Variants of an antibody Fv designed against the NinB protein

The starting design was an antibody Fv, a pair of heavy and light variable domains, set against a mostly helical face of the NinB protein. All structures and outcomes described here were computed, and none was measured in an assay.

Target: MSKKEKPNIVVRKTPRGLQPVSGFDAEMLLAAPIGTEFNLVSLTRRSRPQLRTYWKALNEVVKATGKWPTSEKLHDALKRACGYVEIRYNLDGSSYIATDSISFEAMNHEEFCTYMDQAMAKLAEAVGYDPLAFLEAA

Starting design: VH: QVQLQESGPGLVKPSQTLSLTCSFSGFSLSAKLVGVGWIRQPSGKGLEWLAHINSDDDKYYNPSLKSRLTISKDTSKNQVSLKITSVTAADTAVYFCARLRGHGRIIFSWGQGTLVTVSS VL: DIQMTQSTSSLSASVGDRVTITCRASQSIGSVLNWYQQKPGKAVKLLIYWVSNLRSGVPSRFSGSGSGTDYTLTISSLQQEDFATYFCQQGKTNNPTFGQGTKLEIK

Predicted complex (target, then binder):
Amino acid sequence: MSKKEKPNIVVRKTPRGLQPVSGFDAEMLLAAPIGTEFNLVSLTRRSRPQLRTYWKALNEVVKATGKWPTSEKLHDALKRACGYVEIRYNLDGSSYIATDSISFEAMNHEEFCTYMDQAMAKLAEAVGYDPLAFLEAA
Amino acid sequence: QVQLQESGPGLVKPSQTLSLTCSFSGFSLSAKLVGVGWIRQPSGKGLEWLAHINSDDDKYYNPSLKSRLTISKDTSKNQVSLKITSVTAADTAVYFCARLRGHGRIIFSWGQGTLVTVSS
Amino acid sequence: DIQMTQSTSSLSASVGDRVTITCRASQSIGSVLNWYQQKPGKAVKLLIYWVSNLRSGVPSRFSGSGSGTDYTLTISSLQQEDFATYFCQQGKTNNPTFGQGTKLEIK
């Protein structure tokens, strides 16, 4: 499965050196043969300013309209509206839509910005005003 | 109030490099989710997006012109510059700079434009 | 590249008419569609962004609609000052593109 979406082993630099960040990462590391070499790639969070602005917009909309109970519920609705969903199946073969596996941590910067463009346009349509208008205020 | 002012050479000879500067006020490129872009309009023709630069220093170029374009910013001077190398008569146009919202590439404010003529 | 097409390059109408200007994208643009007004000797002006949001200070006779690939700008009762060229623009990608423009001429 060399080209399939196999998860990377994630490590964190600590005072004691590089440590796996989860039990899964530790297990994968232990399963590797002695002498296995890895490339290290630094993770970056380039989308952090966009992420903060996104949540600010959602919080302000929830406060102003009261149409959703929380910003997290609005976020879930926006993911569904933008098609950022996963189809899952019950044991009886019926299906349902899930969004809990779709996260900003799974998106690179370009993917998140593309999502945010669509989400803000759809939110504006749903509430009848520009949820990012605070960016234009003096 | 947001204001943008283009400055450029007016006249450039073919094969030379065209340099344009946008000086702006009423906003900062250090602000979140802001961008500055360059758009041009040849006489009697439509609008063509050339390049834009975001507050996080990401730069984007029109693919058909990418090898000839360089955009840069000087945040401390509130300036953005565009260079176009190896100009021809096809580069004769009015050049606009613009303040963008990065999400949706929405031009909230345009400069007045500056005419650049490429002629021998 | 996403191409934007305004099939009508010039449109004549009288003061008081309802005018519709159309814009088609070569592929879905997710409602990331903006409209601009250009008059000779004046700065280009944002009218509408994200299909239907009026920029502050734009008269309410301007409205926008559409989705997917097909979008419209409507002027519900044309005024003499609406005599201009109108451009649509997709902002979905980092190579935004404009329609060719529709020149609105008053009869």

Numbering runs sequentially along each chain, without an antibody scheme. Antibody residues are marked heavy or light, and all others belong to NinB.

The CDR-H3 loop met three acidic target residues with arginines: heavy Arg99 formed a salt bridge with Glu136, heavy Arg101 with Asp130 and Glu136, and heavy Arg105 with Asp117. Heavy His103 and heavy Gly104 also hydrogen-bonded to Asp117. Elsewhere, heavy Leu33 lay against Gln50, Thr53 and Leu135, and heavy Asp58 paired with Arg46. Light Trp50 covered a nonpolar patch, while light Tyr49 reached Asp130. Each step was made from the best design so far and compared with it.

1. Changing heavy glycine 104 to isoleucine was predicted to diminish binding. The glycine, in CDR-H3, had hydrogen-bonded to Asp117 through its backbone, and the variant could not be placed reliably on the target. Glycine allows backbone angles that a branched residue resists, so the edit may have distorted the loop. It was dropped.

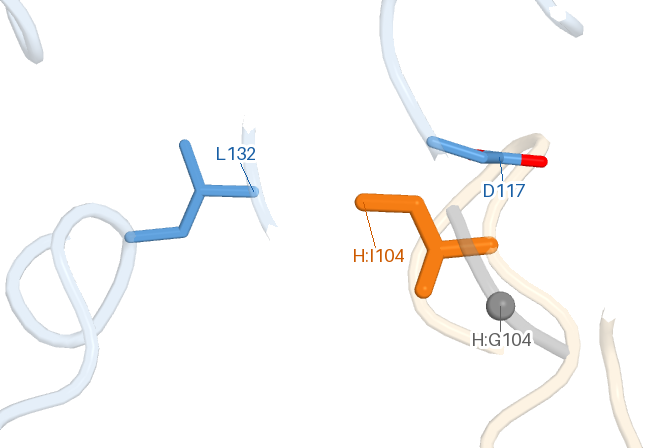
Heavy glycine 104 to isoleucine near Asp117 and Leu132, with the old residue in gray, the new in orange and target residues in blue. Dashes in these pictures mark polar contacts in a single prediction; only those that persist from model to model count as bonds in the text.

2. The edit of heavy arginine 101 to histidine was disfavored by the calculation. Arginine had bridged Asp130 and Glu136 while resting on Leu132; with histidine, no dependable pose emerged. Shorter and mostly uncharged, histidine probably could not serve both carboxylates. Arginine stayed.

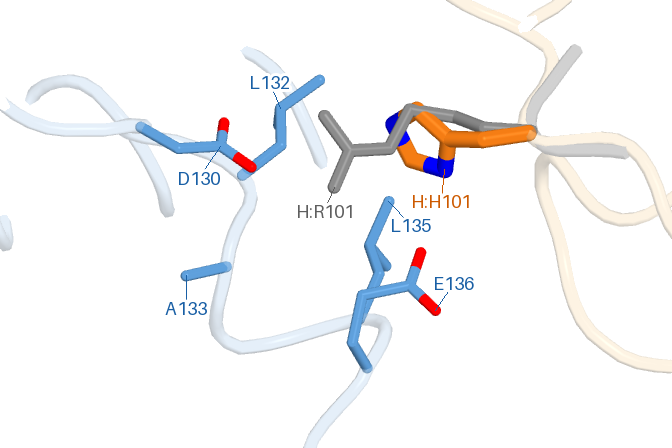
Heavy arginine 101 to histidine, laid onto the earlier pose, with Asp130, Leu132 and Glu136.

3. Together, heavy leucine 33 to methionine and heavy arginine 99 to tyrosine made the design less likely to bind, by the model. The leucine, in CDR-H1, had packed against Gln50, Thr53 and Leu135, and the arginine had paired with Glu136. The variant's placement was uncertain. Loss of the charge pair is a plausible cause, but neither edit was tried alone. Both were discarded.

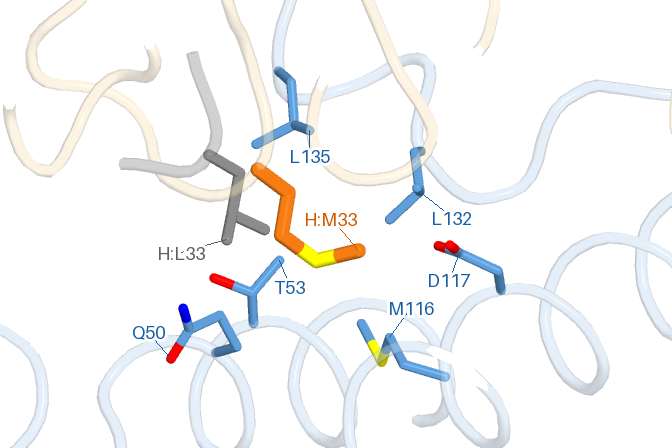
Heavy leucine 33 to methionine, with Gln50, Thr53 and Leu135.

4. Heavy glycine 104 to serine was combined with heavy phenylalanine 108 to aspartate, and predicted binding fell. Before these CDR-H3 edits, the glycine backbone had bonded to Asp117 and the phenylalanine had only grazed Glu136. Afterward, the model settled on no trustworthy arrangement. A less flexible loop or a new negative charge near an acidic surface could each have contributed. Neither edit was kept.

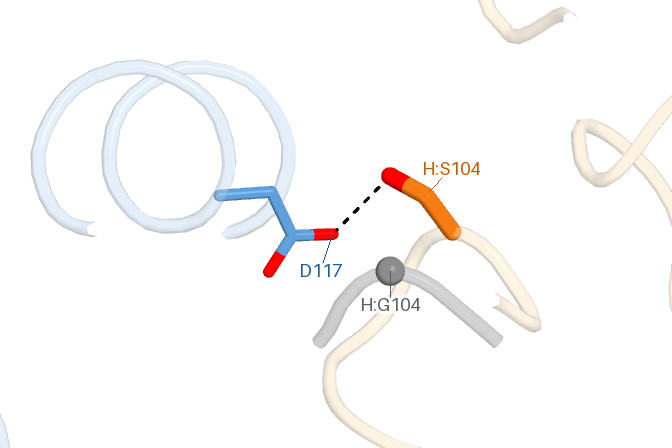
Heavy glycine 104 to serine, beside Asp117.

5. The calculation disfavored light tryptophan 50 to arginine. The broad ring in CDR-L2 had covered Met120, Ala121, Ala124 and Leu132, and the arginine variant lacked a reliable pose. Although acidic residues lie nearby, this patch is nonpolar and probably suited a charged group poorly. The starting design remained the best design so far.

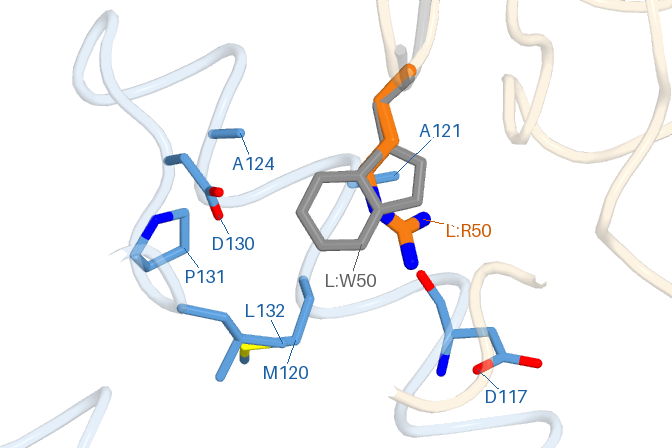
Light tryptophan 50 to arginine, laid onto the earlier pose, with Met120, Ala121, Ala124 and Leu132.

6. Changing heavy lysine 32 to valine was predicted to boost binding. The lysine, in CDR-H1, had made only glancing contact with Thr53 and Leu135, whereas valine packed against Pro49. A compact nonpolar side chain can sit on a proline ring without the cost of confining a long, charged one, which may explain the gain. The edit was carried forward.

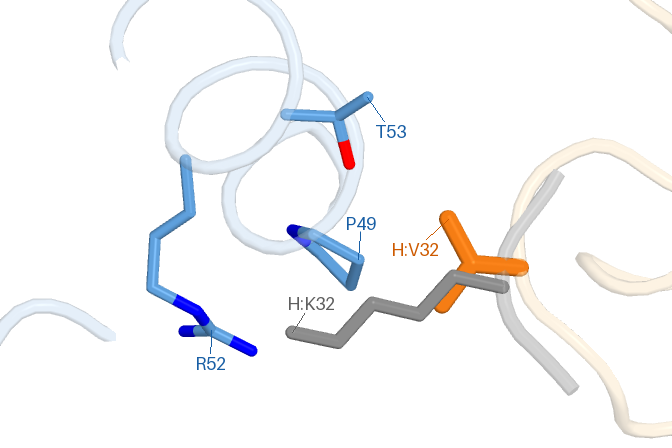
Heavy lysine 32 to valine, with Pro49, Arg52 and Thr53.

7. With heavy arginine 101 changed to isoleucine, the design was far less likely to bind, by the model. In the best design so far, this arginine formed salt bridges with Asp130 and Glu136, lay against Leu132 and hydrogen-bonded to that residue's backbone. Isoleucine's side chain can make none of those polar interactions, and the variant could not be positioned with confidence. As in step 2, the site seemed to need both reach and positive charge. Arginine was retained.

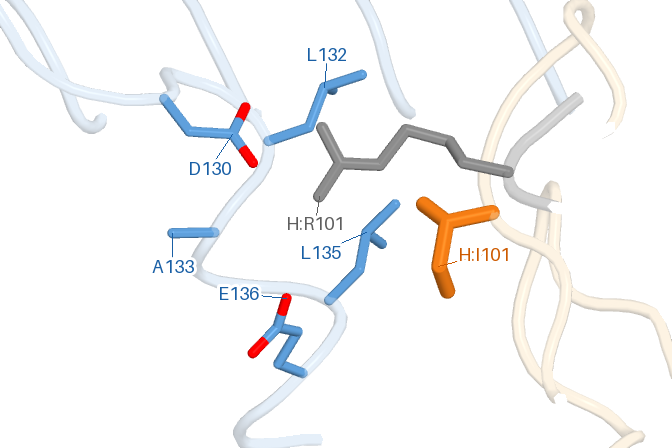
Heavy arginine 101 to isoleucine, with Asp130, Leu132 and Glu136.

8. Light serine 31 to alanine left predicted binding about the same. The serine, in CDR-L1, had brushed Ala121 and Glu125, and the alanine brushed only Ala121. At this edge of the interface the hydroxyl apparently contributed little. The edit was not adopted.

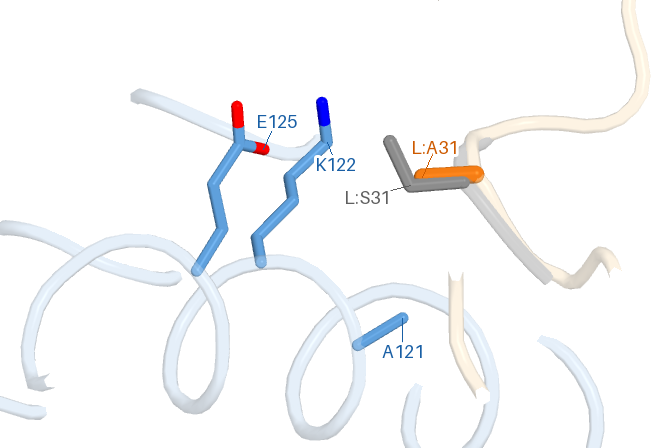
Light serine 31 to alanine, with Ala121, Lys122 and Glu125.

9. Heavy phenylalanine 108 to aspartate, this time alone, was predicted to diminish binding. In the best design so far the ring rested against Glu136, and its replacement left the pose in doubt. Aspartate offers less packing surface and would probably repel that glutamate. This suggests that the same edit contributed to the result in step 4, though it leaves the serine's part there open. Phenylalanine stayed.

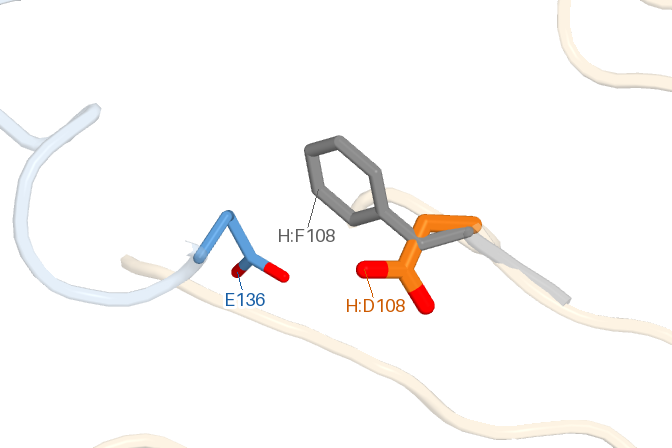
Heavy phenylalanine 108 to aspartate, laid onto the earlier pose, beside Glu136.

10. Light tyrosine 49 to histidine, a framework edit, was favored by the calculation. Histidine hydrogen-bonded to Asp130 and packed against it, just as tyrosine had, so the local contacts did not explain the difference. Elsewhere, heavy His103 gained a hydrogen bond to Gln50 and light Trp50 gained contact with Asp130, perhaps through a small shift in the fit. Histidine joined heavy Val32 in the best design so far.

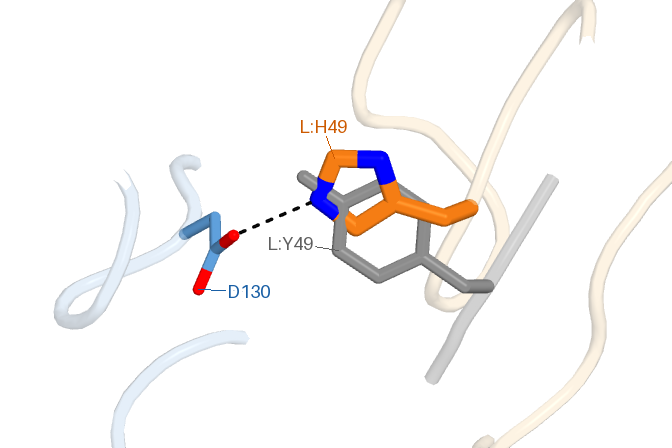
Light tyrosine 49 to histidine, beside Asp130.

11. Pairing light valine 32 to phenylalanine with light asparagine 53 to isoleucine made the design more likely to bind, by the model. In CDR-L1, valine had scarcely reached Ala121, while the larger phenylalanine lay against Asp117 and Gln118. In CDR-L2, isoleucine gave up asparagine's hydrogen bond to the Asp130 backbone, kept its packing against Tyr129 and Asp130, and extended to Ala124 and Gly128. Light Trp50 lost its contact with Asp130. Broader packing probably outweighed these losses, although the two edits' shares could not be separated. Both were carried forward.

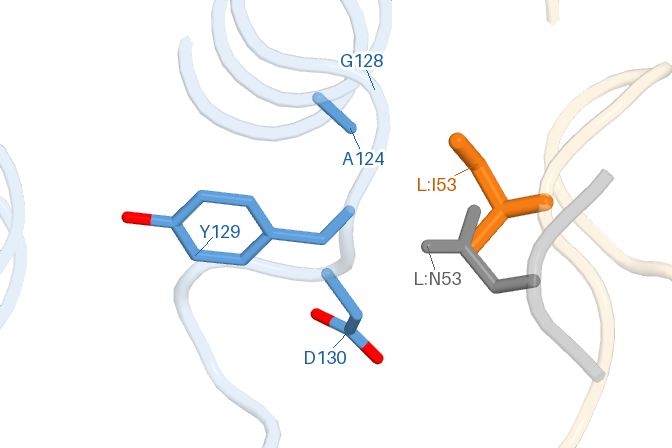
Light asparagine 53 to isoleucine, with Ala124, Gly128, Tyr129 and Asp130.

12. Returning light histidine 49 to tyrosine made little difference to predicted binding. Either ring packed against Asp130 and hydrogen-bonded to it. Heavy Asp58 gained a hydrogen bond to His109 and light Phe32 gained contact with Ala121, while light Ile53 lost contact with Asp130. The advantage of histidine in step 10 may therefore have depended on the surrounding residues. Histidine was left in place.

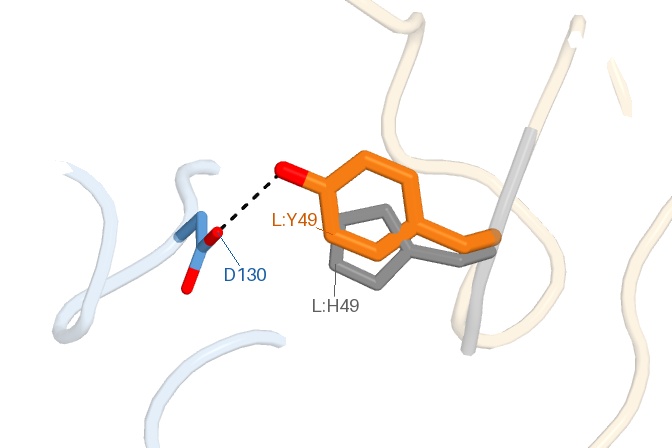
Light histidine 49 to tyrosine, beside Asp130.

13. The combination of heavy arginine 101 to tyrosine and heavy glycine 104 to lysine was disfavored by the calculation. Tyrosine packed against Asp130 and hydrogen-bonded to it and to the Leu132 backbone, but arginine's salt bridges to Asp130 and Glu136 were gone. Where glycine by now had no consistent contact, lysine lay along Asp117 and Met120 and formed a salt bridge with Asp117. Light Trp50 also gained contact with Asp130, and light Arg55 paired with Glu136. New contacts thus did not guarantee a better prediction. Earlier single edits at both positions had been disfavored, so either could have been responsible, and neither was kept.

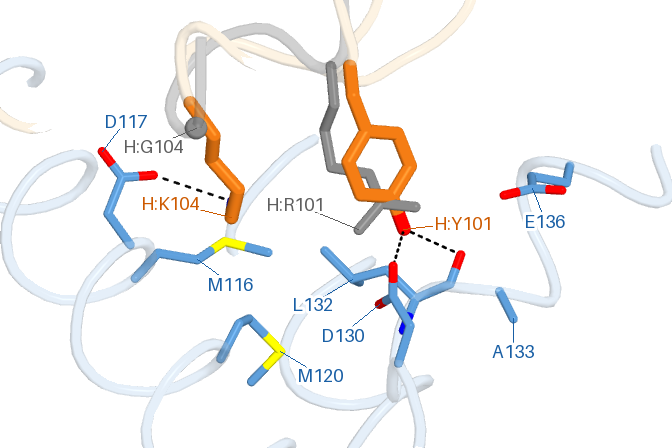
Heavy arginine 101 to tyrosine and heavy glycine 104 to lysine, with Asp117, Met120, Asp130, Leu132 and Glu136.

14. Heavy aspartate 56 to leucine, together with heavy aspartate 58 to serine, was predicted to diminish binding. In CDR-H2, heavy Asp56 had hydrogen-bonded to His109, packed against it and made a backbone hydrogen bond with Arg46; leucine kept only the packing. Heavy Asp58 had formed a salt bridge with Arg46, whereas serine found no lasting partner. Heavy His103 also lost its bond to Gln50. This part of the target appeared to prefer acidic partners, though the step did not show which aspartate mattered more. Both aspartates were retained.

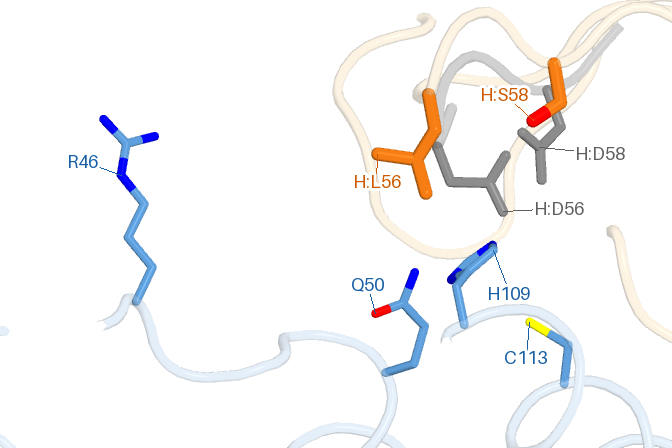
Heavy aspartate 56 to leucine and heavy aspartate 58 to serine, with Arg46, Gln50 and His109.

The best design overall was that of step 11, which carried heavy lysine 32 to valine, light valine 32 to phenylalanine, light tyrosine 49 to histidine and light asparagine 53 to isoleucine. It ranked far above the starting design in predicted binding, and its interface was modelled with moderate confidence.

Final design: VH: QVQLQESGPGLVKPSQTLSLTCSFSGFSLSAVLVGVGWIRQPSGKGLEWLAHINSDDDKYYNPSLKSRLTISKDTSKNQVSLKITSVTAADTAVYFCARLRGHGRIIFSWGQGTLVTVSS VL: DIQMTQSTSSLSASVGDRVTITCRASQSIGSFLNWYQQKPGKAVKLLIHWVSILRSGVPSRFSGSGSGTDYTLTISSLQQEDFATYFCQQGKTNNPTFGQGTKLEIK

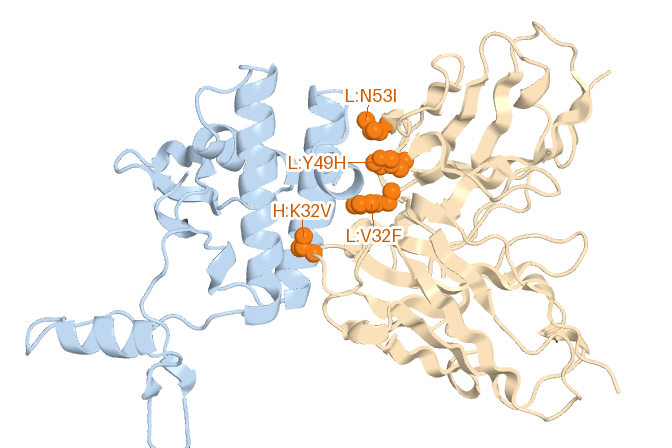
The whole final complex, with NinB in pale blue, the antibody in pale orange and side chains that differ from the start as orange spheres.

Against this face of NinB, the predictions favor a positively charged CDR-H3 facing Asp117, Asp130 and Glu136. The clearest preference is for arginine at heavy 101, with heavy Arg99 and heavy Arg105 supplying further salt bridges. Near Arg46 and His109 the preference reverses, toward the aspartates at heavy 56 and 58, taken as a pair.

Around these charges, the predictions favor nonpolar packing: valine at heavy 32 against Pro49, phenylalanine at heavy 108 against Glu136, tryptophan at light 50 over Met120, Ala121 and Ala124, and the combination of light Phe32 and light Ile53. With that combination present, either histidine or tyrosine suits light 49. They disfavor replacing heavy Arg101, putting a branched side chain in place of heavy Gly104, removing both CDR-H2 aspartates, or exchanging the rings at light 50 and heavy 108 for charged groups.